Mutating a helical minibinder against a Rhizophagus ubiquitin-like protein

The starting design is a 94-residue minibinder that lays its first helix across a loop and a short helix of a ubiquitin-like domain-containing protein from Rhizophagus. All structures and binding outcomes here come from computation, not experiment.

Target: MTSNDQLLSQYIKSEAVDSNKSTDDSFINLKVRDYSNNVTVYKVKRTKPLNKLMQIHCDRNGLNIQVFNFYFDGIRIKDNYTPDYLEMENDDDIHVVASQIGGGF

Starting binder: QSLEELMAILNRTHQKYFDAHAELIINDPVHEDDKELVKTIKELLKQFRKLKKKAEAGKMSSKAVLMARKIIVKKLKKNIDILKKRKAARKAAQ

Co-folded model of the target and the binder:
Amino acid sequence: MTSNDQLLSQYIKSEAVDSNKSTDDSFINLKVRDYSNNVTVYKVKRTKPLNKLMQIHCDRNGLNIQVFNFYFDGIRIKDNYTPDYLEMENDDDIHVVASQIGGGF
Amino acid sequence: QSLEELMAILNRTHQKYFDAHAELIINDPVHEDDKELVKTIKELLKQFRKLKKKAEAGKMSSKAVLMARKIIVKKLKKNIDILKKRKAARKAAQ
């Protein structure tokens, strides 16, 4: 219920206060965008797998993670992929797309 | 549609080699001897990403896109195979 309460396009640099010790480059904002063009912004470590982000997003939005896929530049994000491996930059978009449900396709 | 089919081919190809490379490096520290090879593979994947963007924008003919795909894939296969063999050799030496 709170993921949609996050401020849109909020700049991580102004928020990199939590550890704030020169680790601005270690965190980036990622924009998760659905079909309705709703955007939720997450601050993540570039070295941390994105599976936690995907799970949190699904839990907060009532989505079944087994049924939704997350894409960056046409690449489906797998559990152990990190922003660094995907070469993501601050404010990059992730698209959430319902996968094939019930075995169609 | 022809563009839709072309993009599907490109996305599947990109995913295949992206995943193959990830399997080799994402859970392990990159060995010092592999750093240049990993850099080369990352550049090839980036070139493929750019190819996908040009194709989607209609800036290349389908024939040119598929030819460029073949060239990049040949290089990706070669370099990923070398990396895989190096990692296997190190594991066998332990």

The binder's Phe18, His21, Ala22, Ile25 and Ile26 gather around target Tyr85, with Phe18, Ala22 and Ile26 also reaching target Tyr81. Binder His14 and Gln15 lie against target Ile75, and binder Asp19 forms a salt bridge with target Lys78. From helix 2, Arg49 and Lys52 engage target Asp73. Mutations are always in the binder, and each variant is built on and compared with the running best, initially this design.

1. N11H/Q15F ranks far worse, and the model cannot place it reliably. In helix 1, Asn11 only grazes target Gly74, but Gln15 rests against target Ile75 and Arg76 and hydrogen-bonds to the Arg76 backbone. A phenylalanine side chain cannot make that bond, which may contribute.

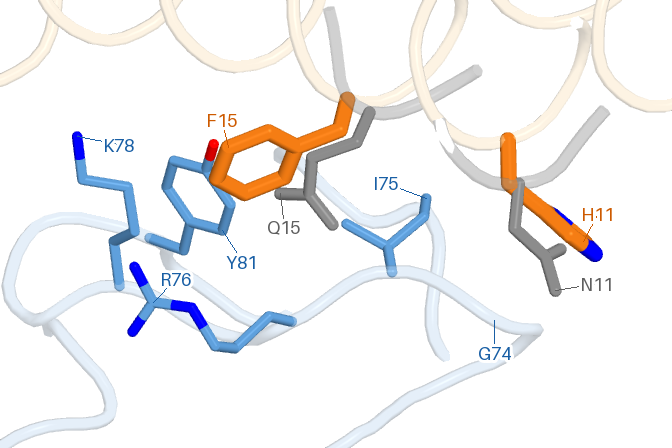
Q15F and N11H near target Gly74, Ile75 and Arg76, with old side chains gray, new ones orange and target residues blue. Each close-up shows one of several predicted models, with close polar atoms joined by dashes; the text goes by what most predictions agree on, which may be fewer bonds.

2. Q15W/H21F is much less likely to bind, by the model, and has no dependable docked position. Tryptophan puts a bulky ring where Gln15 meets the target backbone, while phenylalanine lacks the nitrogens that let His21 hydrogen-bond to target Tyr85. Either change could be responsible.

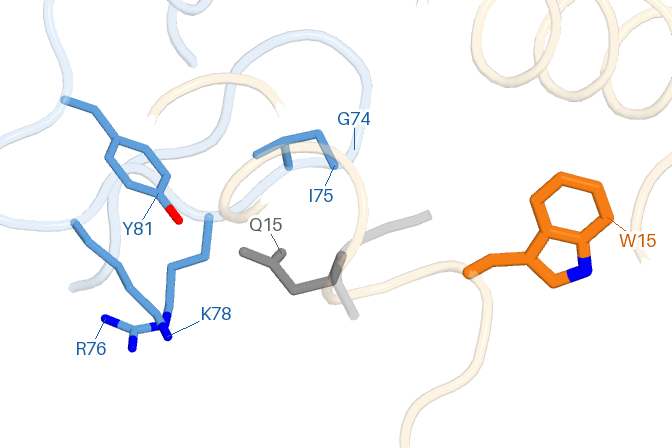
Q15W laid onto the earlier pose, beside target Ile75 and Arg76.

3. Q15E/F18Y is predicted to destabilize the complex greatly, leaving its geometry uncertain. Glutamate keeps glutamine's shape but loses the amide hydrogens that can bond to a backbone carbonyl. Tyrosine adds a hydroxyl where Phe18 meets a largely hydrophobic patch of target Ile75, Tyr81, Tyr85 and Leu86, possibly a second cost.

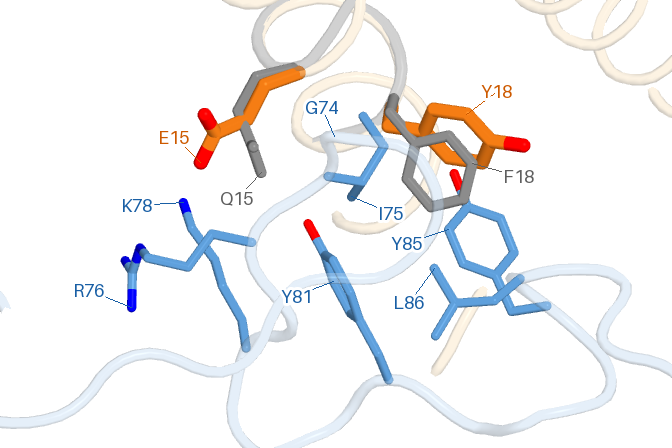
F18Y and Q15E laid onto the earlier pose, with target Ile75, Arg76, Tyr85 and Leu86.

4. A22V/K52T ranks far worse, with no trustworthy placement. Ala22 sits against target Tyr81 and Tyr85, where a branched valine may fit awkwardly. Threonine is also probably too short to keep the hydrogen bond from Lys52 to the backbone of target Asp73.

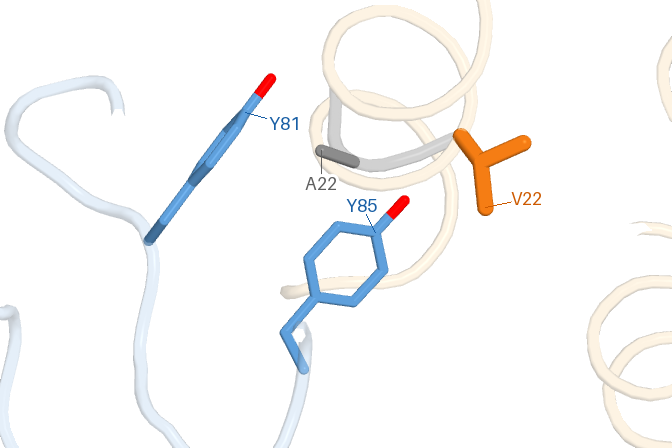
A22V laid onto the earlier pose, next to target Tyr81 and Tyr85.

5. F18Y/A22I is expected to be a weaker binder. Tyr18 gains a hydrogen bond to the backbone of target Leu86 but loses contact with target Tyr81, while Ile22 still touches both target tyrosines. Both positions lose their backbone hydrogen bonds to target Tyr85, suggesting that the larger side chains shift how the helix sits.

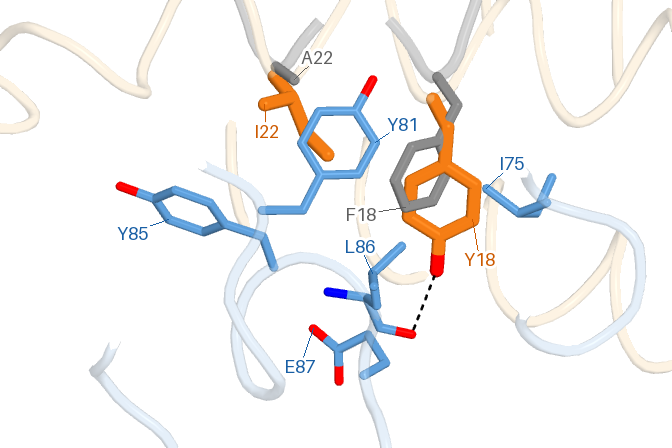
F18Y and A22I with target Ile75, Tyr81, Tyr85 and Leu86.

6. H21M/A22W ranks worse. Trp22 keeps alanine's contacts and adds target Asn80, but binder Ile26 loses its hold on target Asn80, Tyr81 and Tyr85, perhaps displaced by the indole. Met21 gives up histidine's hydrogen bond and only brushes target Tyr85. The starting design remains the running best.

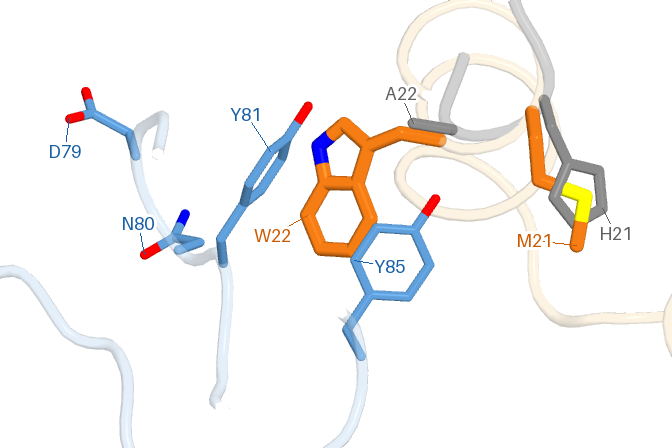
A22W and H21M near target Asn80, Tyr81 and Tyr85, with the old binder laid onto the new pose.

7. I26L/K46R is predicted to stabilize the complex greatly and becomes the running best. In the loop after helix 1, Leu26 meets target Asn80, Tyr81 and Tyr85, as isoleucine does. In helix 2, Lys46 has no steady partner, whereas Arg46 lies against target Glu87 and forms a salt bridge. That new charge pair is a plausible explanation, though leucine's shape may also help.

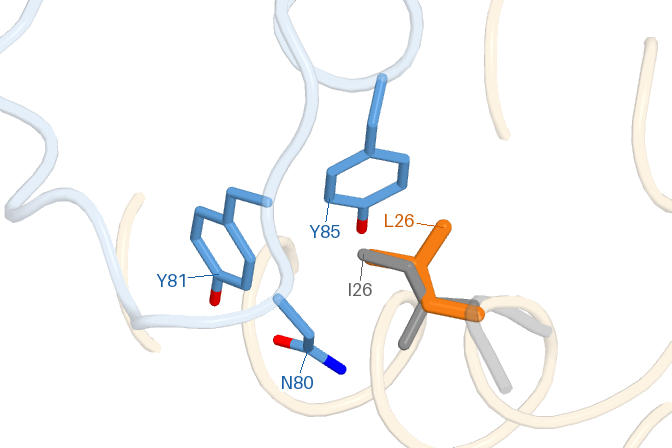
I26L beside target Asn80, Tyr81 and Tyr85, with the old binder laid onto the new pose.

8. A22K/A64V is far less likely to bind, by the model, which finds no convincing arrangement. Lysine brings length and charge to the close contact between Ala22 and target Tyr81 and Tyr85, probably a poor match. Valine also enlarges Ala64 in helix 3, which touches target Tyr11 in the running best.

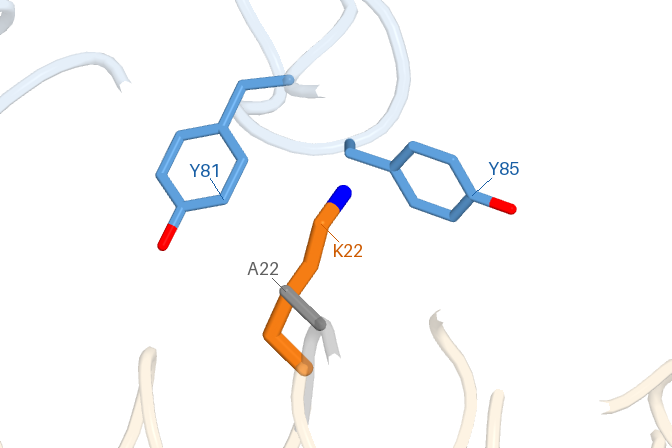
A22K with target Tyr81 and Tyr85.

9. A22G/A64E ranks far worse and cannot be docked with confidence. Glycine removes the methyl group facing the two target tyrosines and tends to loosen helices, while glutamate puts a charge near target Tyr11. Alanine may be about the size position 22 needs, although each replacement comes with a second mutation.

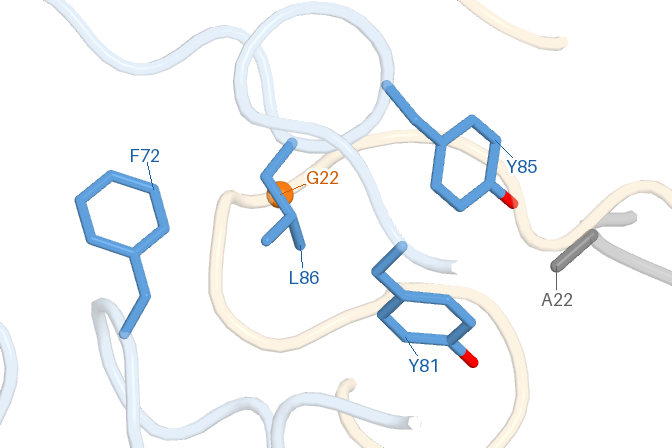
A22G laid onto the earlier pose, with target Phe72, Tyr81, Tyr85 and Leu86.

10. F18M/I25V is expected to be a much stronger binder, and both mutations join the running best. Met18 keeps the contact and backbone hydrogen bond with target Tyr85 but drops those contacts Phe18 makes with target Ile75 and Leu86. Val25, like isoleucine, touches target Tyr85, and binder Lys42 now reaches target Glu87. The local contacts do not explain so large a gain; slimmer side chains may let the helices settle differently.

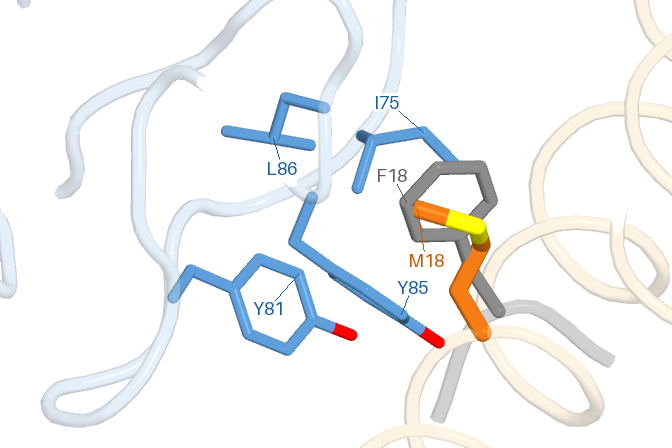
F18M with target Ile75, Tyr81, Tyr85 and Leu86.

11. N27Q/R46N is predicted to destabilize the complex. Loop residue Asn27 hydrogen-bonds to target Asn80, and Arg46 pairs with target Glu87, but neither replacement holds a steady contact. Glutamine presumably misplaces the amide, while asparagine lacks arginine's reach and charge.

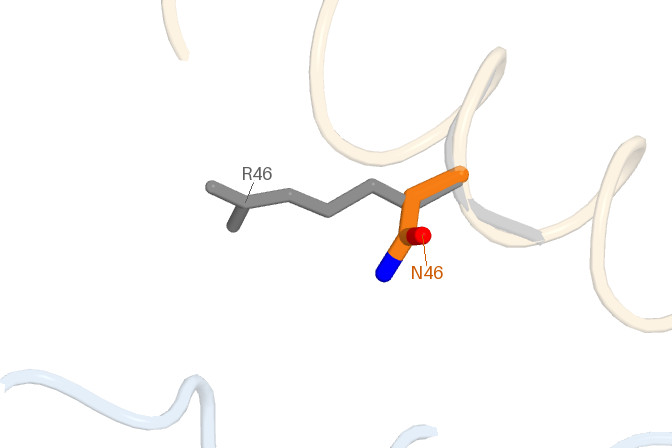
R46N, with the old binder laid onto the new pose and no target residue near enough to draw.

12. Y17V/L26K ranks far worse. Tyr17 in helix 1 only skims target Tyr85, and valine has no lasting contact. Lys26 retains target Asn80 but loses both tyrosines, suggesting that this site prefers a hydrophobic side chain. Elsewhere, the binder's Asn27 and Lys42 let go of target Asn80 and Glu87, and gains such as a hydrogen bond from His21 to target Tyr85 apparently cannot compensate.

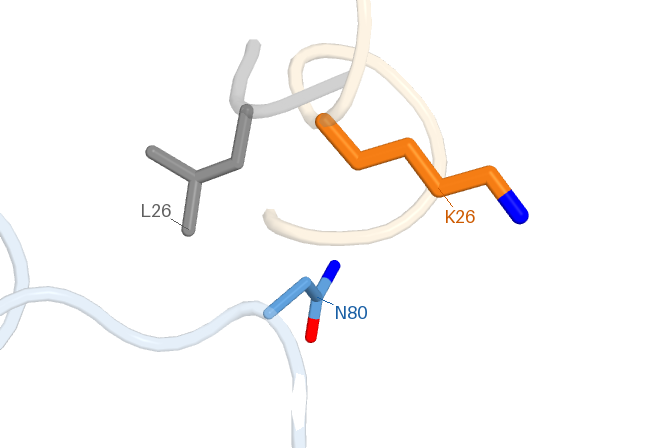
L26K near target Asn80, with the old binder laid onto the new pose.

13. With D19L/K53R, the model finds binding much less likely and gives no reliable complex. Asp19 in helix 1 pairs with target Lys78 and hydrogen-bonds to target Tyr81, neither of which a leucine side chain can do. Lys53 in helix 2 hardly reaches target Asp73, so losing the aspartate seems the likelier cause.

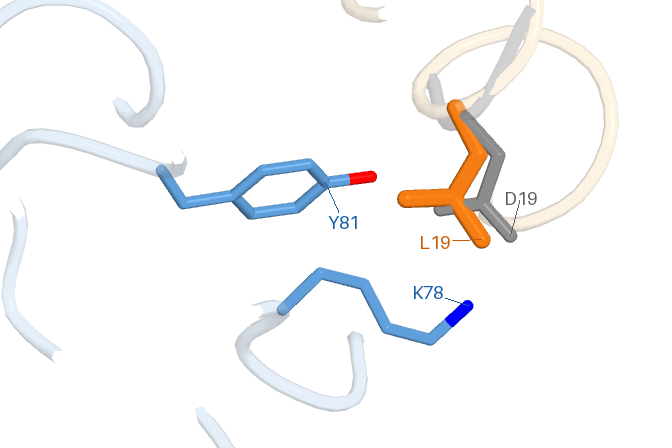
D19L laid onto the earlier pose, beside target Lys78 and Tyr81.

14. Q15S/L26T is expected to be a far weaker binder, and its position on the target is unresolved. Serine is polar but probably too short to replace Gln15 at the backbone of target Arg76. Threonine offers the target tyrosines less hydrophobic surface than Leu26.

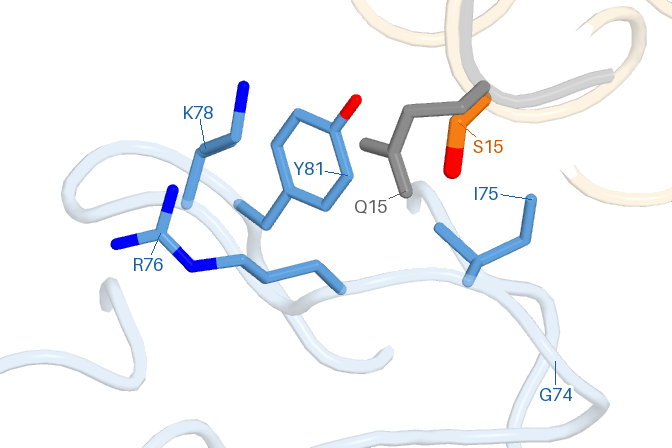
Q15S laid onto the earlier pose, near target Ile75 and Arg76.

15. H21F/R49N ranks worse. Phe21 stays against target Tyr85, much like histidine. Arg49 lies along target Phe72 and Asp73 and forms a salt bridge with the latter, whereas Asn49 makes only glancing contact with Asp73. Binder Lys42 also leaves target Glu87, so a looser helix 2 may explain the drop.

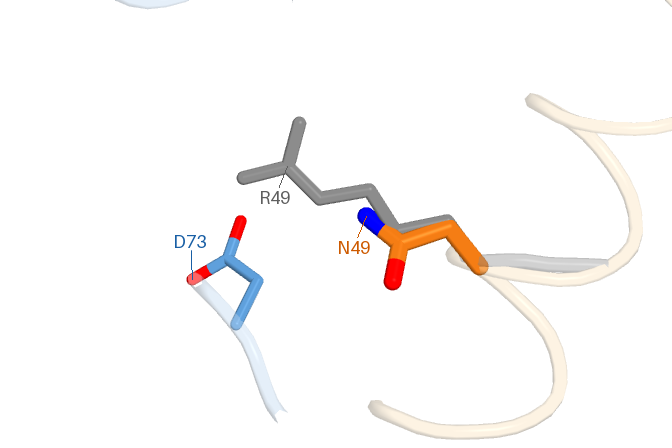
R49N near target Asp73, with the old binder laid onto the new pose.

16. N11E/R49W is predicted to destabilize the complex. Glu11 makes fainter contact with target Gly74 than Asn11 does. Trp49 hydrogen-bonds to target Asp73 but loses the salt bridge and the contact with target Phe72. Binder Lys53 now pairs with that aspartate and His21 hydrogen-bonds to target Tyr85, seemingly without making up the difference.

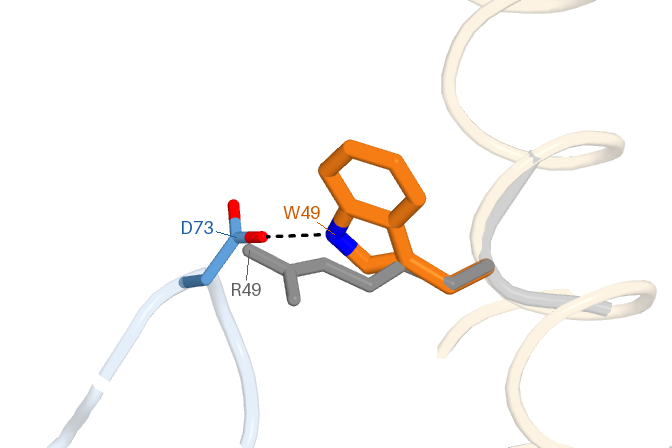
R49W near target Asp73, with the old binder laid onto the new pose.

The best design overall is variant 10, which carries F18M/I25V/I26L/K46R and ranks far better than the start, with a confidently predicted interface.

Final binder: QSLEELMAILNRTHQKYMDAHAELVLNDPVHEDDKELVKTIKELLRQFRKLKKKAEAGKMSSKAVLMARKIIVKKLKKNIDILKKRKAARKAAQ

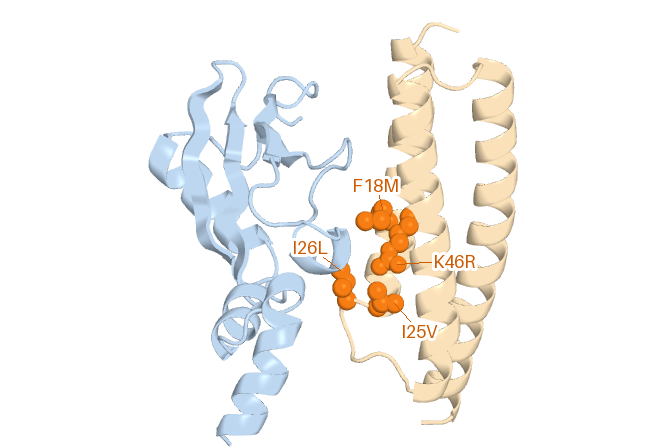
The final complex, with the target pale blue, the binder pale orange and side chains that differ from the start as orange spheres.

Because mutations come in pairs, preferences at single positions are inferences. Around target Tyr81 and Tyr85, the predictions favor modest hydrophobic side chains on the binder: Met18, Ala22, Val25 and Leu26, with His21 alongside. Around that patch they favor polar groups of matching length and charge: Gln15 for the backbone of target Arg76, Asp19 for target Lys78, and Asn27 for target Asn80. On helix 2 they favor long, positive side chains, with Lys42 and Arg46 at target Glu87 and Arg49 at target Asp73. They argue against replacing Gln15 or Ala22, putting tyrosine at 18, making 26 polar or charged, and removing the charge at 19, 46 or 49.